# Design review: an antibody Fv against a DUF2577 family protein

The starting design is an antibody Fv set against a DUF2577 family protein from Eubacteriales, possibly a single domain of it.

Target sequence: MEDNPYSSFWQAIRQEIAEQRIPANVTGTVTSAAPLKIKMGNIELDQNDVKVNALLRGDDALRLGDTVLMTPRGDQQLFYVLCKVVGA

Starting design: VH: QVQLVESGPEMRKPGESLKISCKTSGYTFTDSKLAWVRQLPGKGLQWMGIIDPGDSDTRYHPSVQGHVTMSTDSSLTTAYLQWSSLKASDTGIYYCARNGPNFPTNFTIHSWGQGTLVTVSS VL: DIQLTQSPDSLAVSLGERATINCKSSQSLLQSFFNLNGLAWYQHKSGQPPKLLFFWAYIRQSGVSDRFSGSGSGTDFTLTIDNLQAEDVALYYCQHHFSFPLNFGQGTKLEIK

Predicted complex (target, then binder):
């Protein structure tokens, strides 16, 4: 990573995770399925901000109201949407 | 190279309509949201709202809600700001603005048009 | 809505000295997901469009001199310009990027003393 404003932001995130001040994974809520929108607190992510686990399709596709677990990927400037989470 | 080129200066009387434009180039039009920011005489910068050209999702500052309309035309890679009935208090400079394309830059302004002077007087 | 109040409204600082501009938010700008604050700084010189200096309070935009720095958290933020140069004469604005509407501060005019 070169020194630039984007890499500085993601370096700050990596430091916060390494110091255990924030978790390595975050949750979001699907607020639109098509086009895809996911809300994390006051932050809204759209289709340009995420890549979705290929298995989240068909019967397992993301739907309005789903809670998802995501991991930030600074090297790709986006979040990976890993899975849905539900109550047990 | 990203460019935002706004339409030229406008002179109008109160009650008249106006539509100003912001032609974009150098990036994929639907990848970035566009904001409008104005500077009224003797005032600082005022964020007016933001539009997502991908789905037309539009958020207005409450102070201009119902007074202005933001729109885009993807075939022309152009954003528009329009009034159906101008007020003298609309006199000012209107900037179109391109936000960053994705998080974490997607709600900060990274490119600006040159500004359109709108003068509304009797 | 979140309001931003800058102080001072104007200041004059001698060449080579330090200029300090404050921005106070009516609500915390902390995004707890990242433990970072959603605040940006802009420079607006006469006859030019504004220029982004910082976002997330202290992340420097490309092309911004290292004489500039951003700091602060929660509701209190500071833009600092060290070794002031003549080209730094401008209006300076904070803007939050925490929640809609994305209001600017009222601006601070910086002049050479």
């Amino acid at each position: 990573m070169e020194d630039n404003p984007y890499s500085s932001f993601w370096q700050a995130i990596r430091q916060e995770i390494a110091e255990q001040r924030i978790p390595a994974n975050v949750t979001g809520t699907v607020t639109s399925a098509a086009p895809l929108k996911i809300k994390m607190g006051n932050i809204e992510l759209d289709q340009n901000d995420v890549k979705v686990n290929a298995l989240l399709r068909g019967d397992d596709a993301l739907r309005l109201g789903d809670t998802v677990l995501m991991t930030p990927r600074g090297d790709q400037q986006l979040f990976y949407v890993l899975c849905k989470v539900v109550g047990a | 190279q990203v460019q935002l080129v706004e339409s030229g200066p406008e002179m109008r009387k109160p009650g008249e309509s106006l539509k100003i434009s912001c032609k974009t180039s150098g990036y994929t039009f639907t990848d970035s949201k566009l904001a409008w920011v104005r500077q009224l005489p003797g005032k600082g910068l005022q964020w007016m709202g933001i539009i997502d050209p991908g789905d037309s999702d539009t958020r207005y500052h409450p102070s201009v809600q119902g007074h202005v309309t933001m729109s885009t035309d993807s075939s022309l890679t152009t954003a528009y700001l329009q009034w159906s009935s101008l007020k003298a208090s609309d006199t000012g400079i209107y900037y179109c603005a391109r936000n960053g394309p994705n998080f974490p830059t997607n709600f900060t302004i990274h490119s600006w048009g040159q500004g359109t002077l709108v003068t509304v007087s009797s | 809505d979140i309001q931003l109040t800058q102080s001072p409204d104007s200041l004059a600082v001698s060449l080579g000295e330090r200029a300090t501009i404050n921005c106070k938010s009516s609500q915390s700008l902390l995004q707890s997901f990242f433990n970072l604050n959603g605040l940006a700084w802009y420079q607006h010189k006469s006859g030019q469009p504004p220029k982004l200096l910082f976002f997330w309070a202290y992340i420097r935009q490309s092309g911004v001199s290292d004489r500039f720095s951003g700091s602060g958290s929660g509701t209190d933020f500071t833009l600092t310009i060290d070794n002031l140069q003549a080209e730094d004469v401008a209006l300076y604005y904070c803007q939050h990027h925490f929640s809609f509407p994305l209001n600017f501060g009222q601006g601070t005019k910086l002049e050479i003393k």

Structures here are computed, and every statement about binding rests on a prediction for the interface, not a measurement. Numbering runs sequentially along each chain, not by an antibody scheme. Binder residues are marked heavy or light; all others are the target's.

Heavy Phe103 sits among target Phe9, Trp10, Ile43, Leu45 and Phe79. The light chain covers the helix running from Pro5 to Glu16 and reaches across to Met40 and Ile43. Heavy Asp55 and Asp57 form salt bridges with Lys37. Each variant is compared with its parent, the best design so far.

## 1. Heavy 104, light 35

Here is what tryptophan in place of heavy Pro104 and aspartate in place of light Asn35 do: they sharply lower predicted affinity. No reliable pose emerges. Tryptophan may crowd Tyr6 and Phe9, where proline rests, while aspartate may repel Glu16, the asparagine's hydrogen-bond partner.

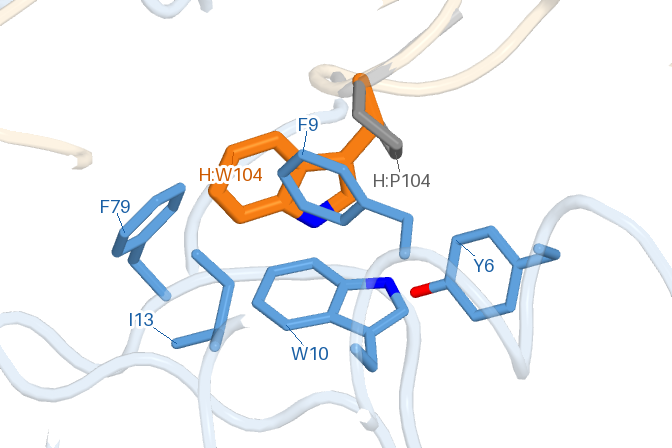
Heavy Trp104, overlaid on the parent's pose near Tyr6 and Phe9, with the old side chain gray, the new orange and target residues blue. Each close-up shows one of several predicted models, with close polar atoms joined by dashes; the description keeps to bonds found in a majority of the models.

## 2. Heavy 108, light 38

As a result of proline in place of heavy Thr108 and phenylalanine in place of light Gly38, much predicted affinity is lost. Neither original residue steadily touches the target, so contacts do not explain the uncertain docking. Distorted loops are one possibility.

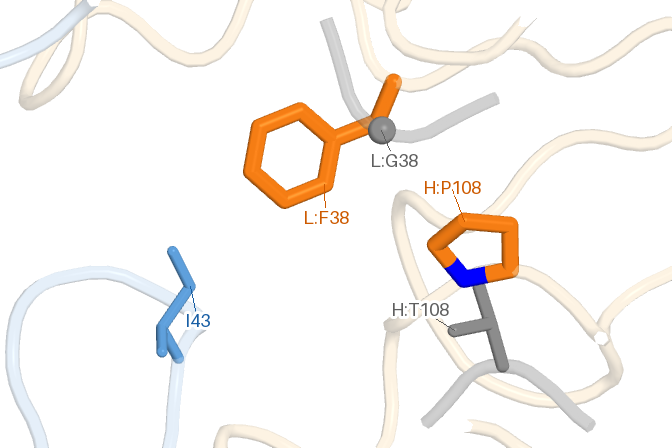
Heavy Pro108 and light Phe38, with target Ile43.

## 3. Heavy 59, light 32, 36 and 59

This variant has serine in place of both heavy Arg59 and light Ile59, proline in place of light Ser32, and phenylalanine in place of light Leu36. The predicted outcome is a large loss, with no dependable pose. Light Ile59 covers Pro5, Ser8 and Phe9, which serine is probably too small to do, though any of the changes could contribute.

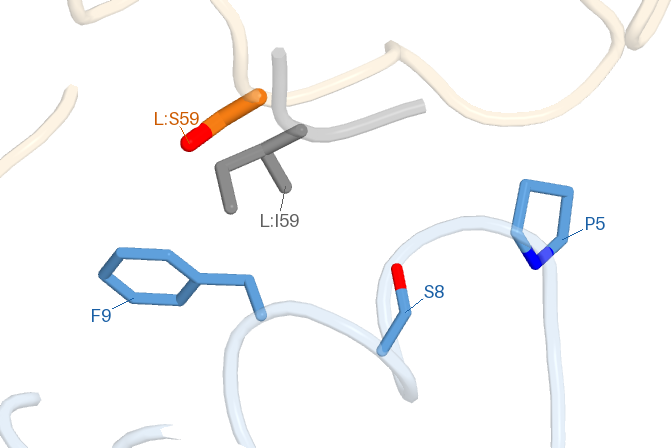
Light Ser59, with target Pro5, Ser8 and Phe9.

## 4. Heavy 55, light 61

Given isoleucine in place of heavy Asp55 and histidine in place of light Gln61, predicted binding stays about level, and the parent is kept. Isoleucine still meets Pro35 but gives up the Lys37 salt bridge, which therefore seems dispensable here. Light 61 grazes Pro5 either way, and light Phe34 picks up Phe9.

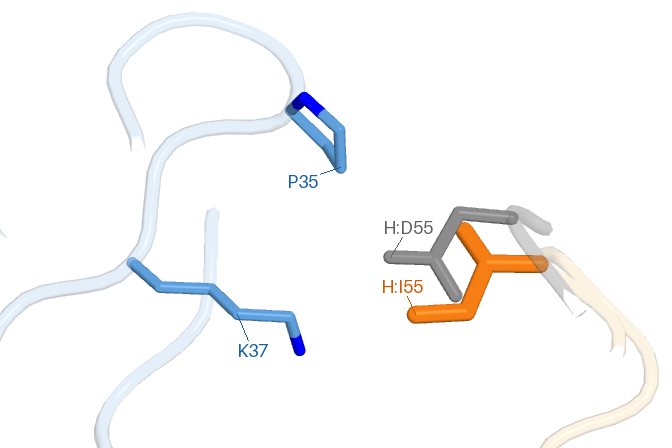
Heavy Ile55, with target Pro35 and Lys37.

## 5. Light 36 and 56

With phenylalanine in place of light Leu36 and tyrosine in place of light Trp56, modeled binding is weaker than the parent's, and the pose is uncertain. Both original residues lie against Phe9, and the leucine also meets Ala12. Shape may matter here as much as hydrophobicity.

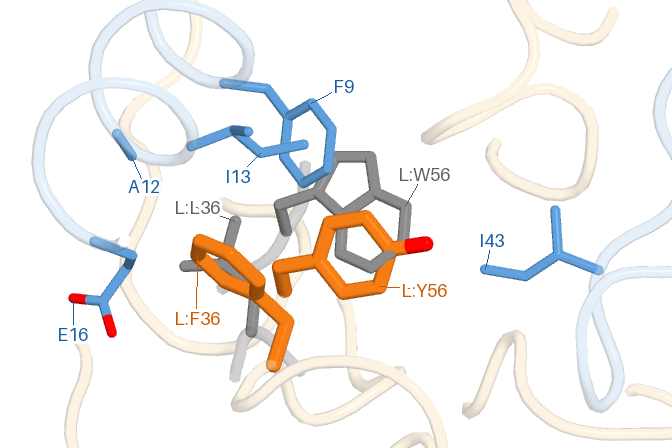
Light Phe36 and Tyr56, with target Phe9 and Ala12.

## 6. Heavy 52, 57 and 103, light 59

Modeling suggests that serine in place of heavy Asp52, tyrosine in place of heavy Asp57, leucine in place of heavy Phe103 and asparagine in place of light Ile59 greatly loosen binding. The Fv finds no convincing placement. Easing possible repulsion from Asp46 and Glu44 apparently cannot offset losing a Lys37 salt bridge and reducing two hydrophobic contacts.

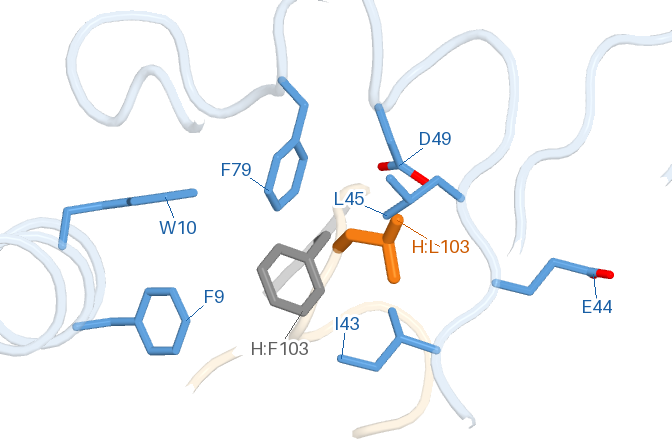
Heavy Leu103, overlaid on the parent's pose near Phe9, Trp10 and Phe79.

## 7. Heavy 59 and 103

Alanine in place of heavy Arg59 and aspartate in place of heavy Phe103 lower predicted affinity steeply, leaving no trustworthy pose. The arginine only brushes Glu44, so the likelier cause is a charge placed in the hydrophobic pocket, close to acidic Asp49.

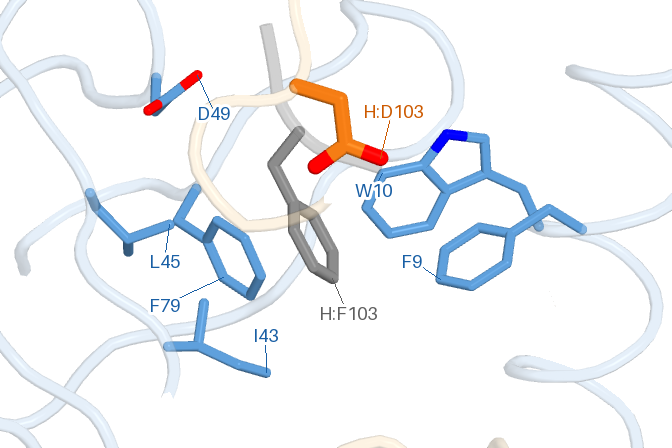
Heavy Asp103, overlaid on the parent's pose near Phe9, Leu45 and Asp49.

## 8. Heavy 102, light 34, 61 and 98

With serine in place of both heavy Asn102 and light Phe98, lysine in place of light Phe34, and valine in place of light Gln61, much computed affinity is lost. The docking is unresolved. Lysine seems ill suited to Ile13, Met40, Ile43 and Phe79, which light Phe34 touches, and the ring against Asn42 also goes.

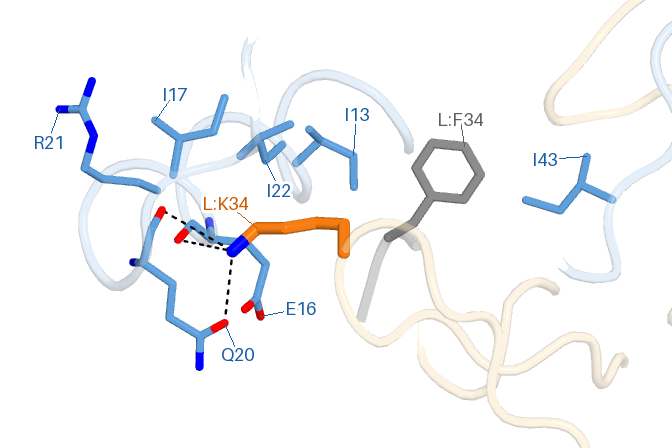
Light Lys34, with target Ile13, Glu16 and Ile43.

## 9. Heavy 102, light 34

The predicted outcome for lysine in place of heavy Asn102 and leucine in place of light Phe34 is a gain, and this variant becomes the parent. Where asparagine only skims Asn48, Asp49 and Gln77, lysine lies against Tyr6 and hydrogen-bonds to the Gln77 backbone. Heavy Arg59 gains a salt bridge with Glu44. Leucine keeps only Ile13 of the old ring's partners, so the new polar contacts plausibly drive the gain, though neither change is tested alone.

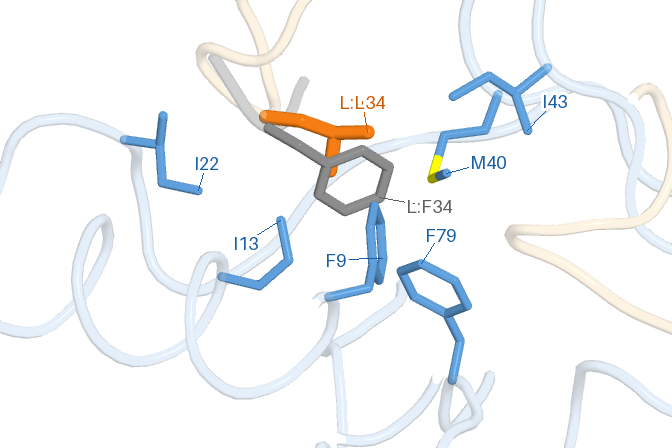
Light Leu34, with target Ile13, Met40 and Ile43.

## 10. Light 33, 34, 35 and 99

Given leucine in place of both light Phe33 and Asn35, glutamine in place of light Leu34, and arginine in place of light Ser99, predicted binding drops steeply. No firm pose remains. Leucine cannot replace the side-chain hydrogen bond to Glu16, and glutamine offers Ile13 a polar partner; either could be costly.

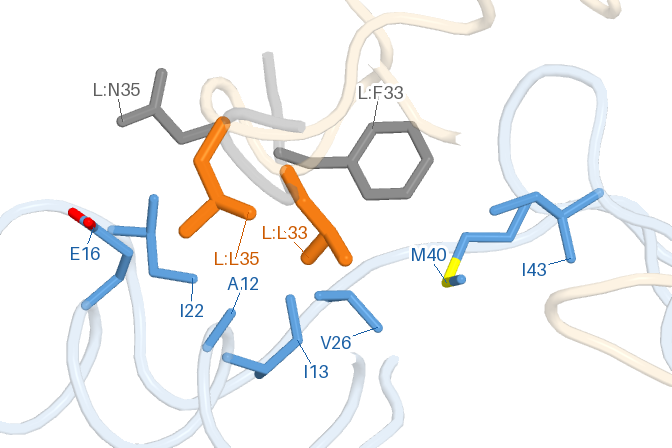
Light Leu33 and Leu35, with target Glu16, Met40 and Ile43.

## 11. Heavy 57, light 36, 59 and 60

This variant has alanine in place of heavy Asp57, lysine in place of light Leu36, arginine in place of light Ile59 and glutamine in place of light Arg60. Its predicted binding is far weaker than the parent's, its placement doubtful. Two charges replace hydrophobic neighbors of Phe9 and a Lys37 salt bridge is removed, all plausible penalties.

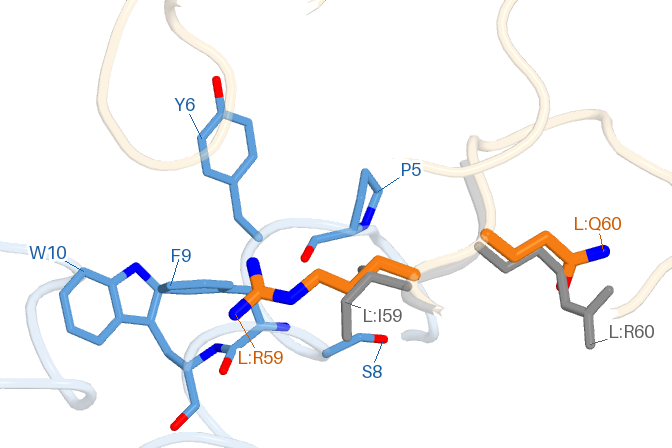
Light Arg59 and Gln60, overlaid on the parent's pose near Pro5 and Phe9.

## 12. Heavy 102, light 60

The modeled complex suggests that asparagine in place of heavy Lys102 and isoleucine in place of light Arg60 loosen binding. Asparagine touches and hydrogen-bonds to Tyr6, but the Gln77 bond disappears, and heavy Phe103 loses its packing against Asp49. Light 60 remains marginal to Pro5, pointing tentatively to the value of a long, basic residue at heavy 102.

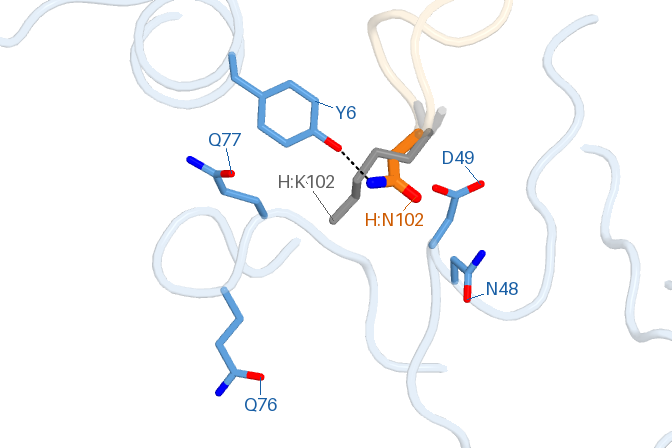
Heavy Asn102, with target Tyr6, Asp49 and Gln77.

## 13. Heavy 107, light 34, 60 and 62

Tryptophan in place of heavy Phe107, arginine in place of light Leu34, glutamine in place of light Arg60 and aspartate in place of light Ser62 greatly lower predicted affinity. The pose cannot be trusted. A charge beside Ile13 is again suspect, as is a larger ring against Glu44.

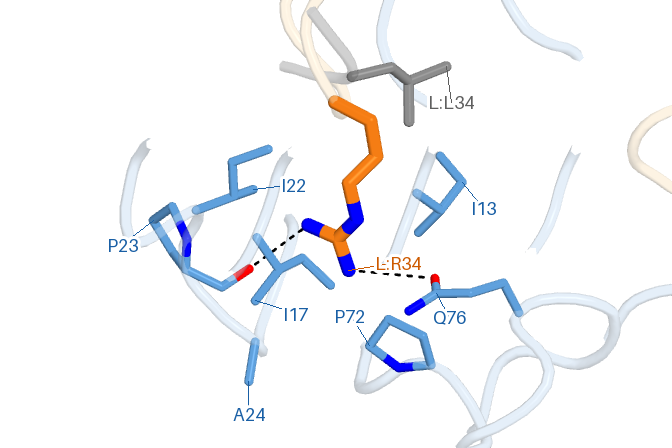
Light Arg34, with target Ile13, Ile17 and Ile22.

## 14. Heavy 102 and 106, light 62 and 98

As a result of leucine in place of heavy Lys102, alanine in place of heavy Asn106, valine in place of light Ser62 and methionine in place of light Phe98, much predicted affinity is lost. No clear docking survives. The original heavy residues hydrogen-bond to the Gln77 and Glu44 backbones, and their nonpolar replacements probably forfeit both bonds.

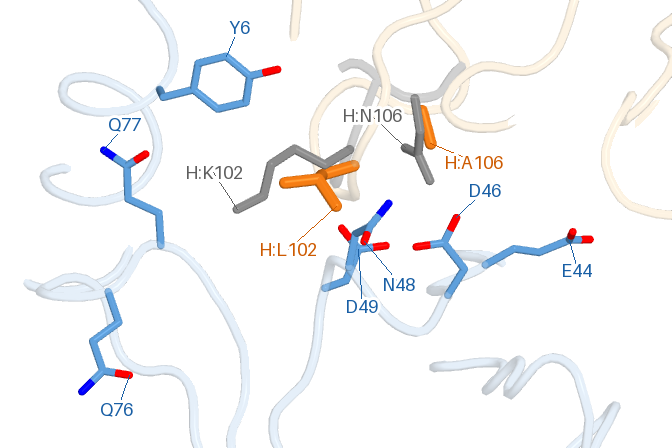
Heavy Leu102 and Ala106, overlaid on the parent's pose near Glu44 and Gln77.

## 15. Heavy 57, light 36

For tyrosine in place of heavy Asp57 and asparagine in place of light Leu36, the computed outcome is a large loss, without a credible pose. The changes remove a charge partner for Lys37 and hydrophobic cover for Phe9 and Ile13; their costs cannot be separated.

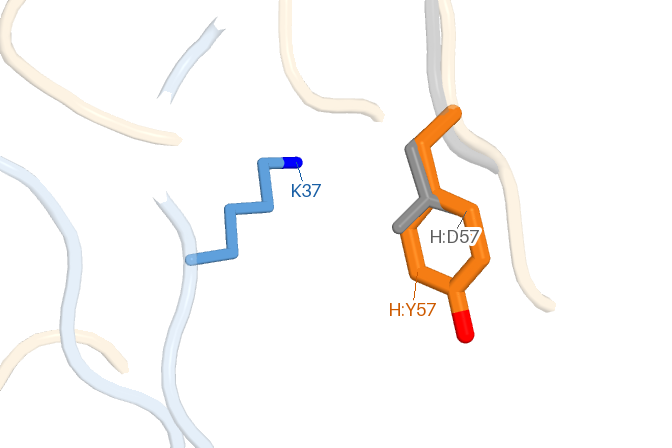
Heavy Tyr57, overlaid on the parent's pose near Lys37.

## 16. Heavy 103 and 104

Given isoleucine in place of heavy Phe103 and alanine in place of heavy Pro104, predicted binding drops. Isoleucine keeps the backbone hydrogen bond to Asp49 but no longer packs against that residue or Phe9. Alanine retains Tyr6 and Phe9, though it may stiffen the loop less. Elsewhere, light Leu34 gains Phe9, while heavy Phe107 loses Glu44 and light Leu36 loses Ile13.

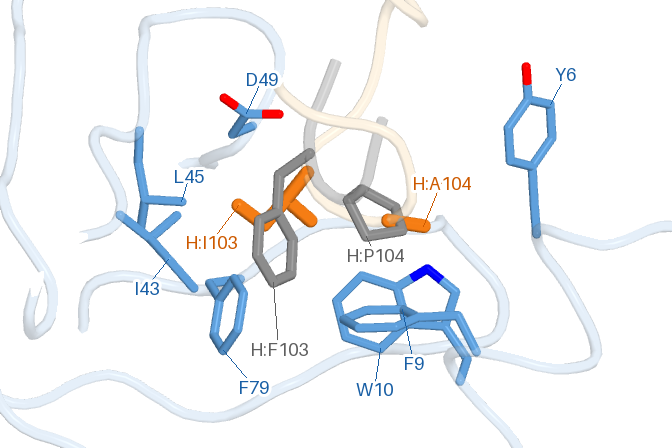
Heavy Ile103 and Ala104, with target Tyr6, Phe9 and Trp10.

## 17. Heavy 52 and 102, light 32 and 33

This variant has glutamine in place of heavy Asp52, arginine in place of heavy Lys102, isoleucine in place of light Ser32 and threonine in place of light Phe33. Its predicted binding is stronger, and it becomes the parent.

Arginine hydrogen-bonds to Gln77, while threonine rests on Val26 and Met40 rather than Met40, Gly41 and Ile43. Light Leu34 gains Met40, perhaps using freed space, though light Leu36 loses Ile13. Glutamine abandons the Lys37 salt bridge that heavy Asp52 makes in the previous parent, and light 32 still just grazes Ile22. No single change can be credited.

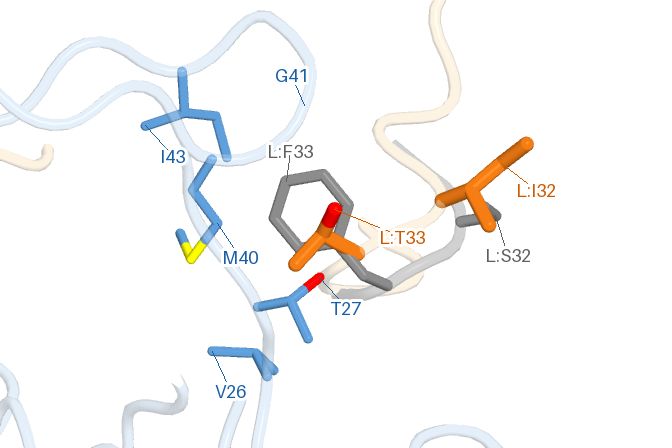
Light Ile32 and Thr33, with target Val26, Met40 and Ile43.

## 18. Heavy 103, light 34

The modeled complex suggests that leucine in place of heavy Phe103 and valine in place of light Leu34 greatly loosen binding. Leucine stops packing against Trp10, Asp49 and Phe79, and valine loses Met40, so both seem too small. The heavy Arg59 salt bridge with Glu44 and the heavy Thr105 contact with Tyr6 also go, and heavy Lys33 approaches the like charge of Lys37.

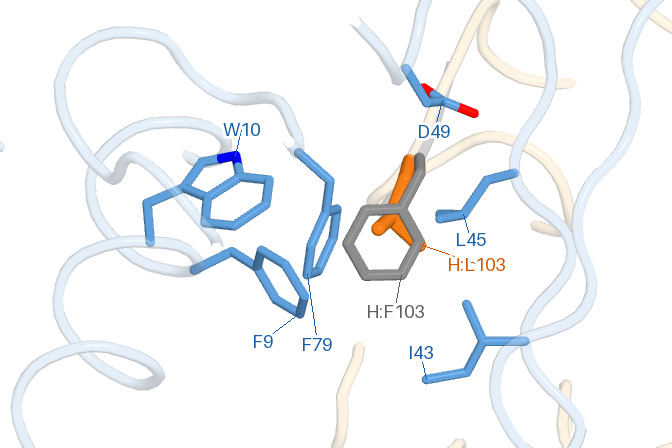
Heavy Leu103, with target Phe9, Trp10 and Phe79.

## The best design and what the target favors

Variant 17 is best overall, with a confidently modeled interface and far better predicted binding than the start. It carries heavy Gln52 and Arg102 and light Ile32, Thr33 and Leu34.

Final design: VH: QVQLVESGPEMRKPGESLKISCKTSGYTFTDSKLAWVRQLPGKGLQWMGIIQPGDSDTRYHPSVQGHVTMSTDSSLTTAYLQWSSLKASDTGIYYCARNGPRFPTNFTIHSWGQGTLVTVSS VL: DIQLTQSPDSLAVSLGERATINCKSSQSLLQITLNLNGLAWYQHKSGQPPKLLFFWAYIRQSGVSDRFSGSGSGTDFTLTIDNLQAEDVALYYCQHHFSFPLNFGQGTKLEIK

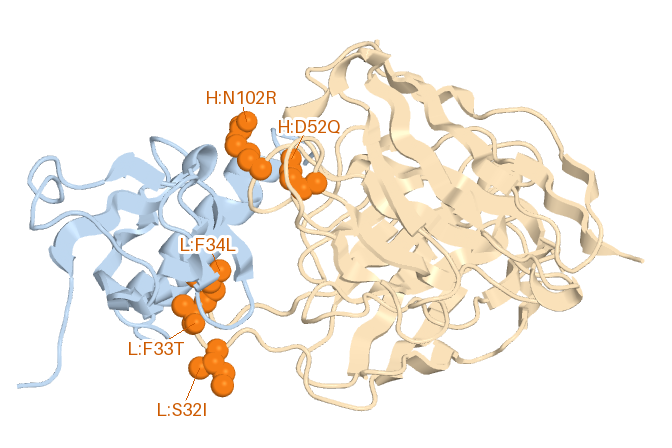
The final complex, target pale blue and binder pale orange, with changed side chains as orange spheres.

The predictions favor a hydrophobic center, although every variant combines changes, so individual preferences are inferred. Heavy 103 suits phenylalanine, filling the pocket of Phe9, Trp10, Ile43, Leu45 and Phe79, with heavy Pro104 alongside. Light Leu36, Trp56 and Ile59 cover the helix around Phe9. Light 34 suits leucine against Ile13, Met40 and Ile43, while light 33 can be as small as threonine.

At the rim, they favor lysine or arginine at heavy 102 reaching Gln77, heavy Asp57 paired with Lys37, and heavy Arg59 paired with Glu44. The hydrogen bonds from light Asn35 to Glu16 and heavy Asn106 to the Glu44 backbone appear worth keeping; the acids at heavy 52 and 55 look more negotiable.

The predictions argue against shrinking heavy 103, putting polar or charged residues at light 34, 36 or 59, and adding bulk at heavy 104 or light 36.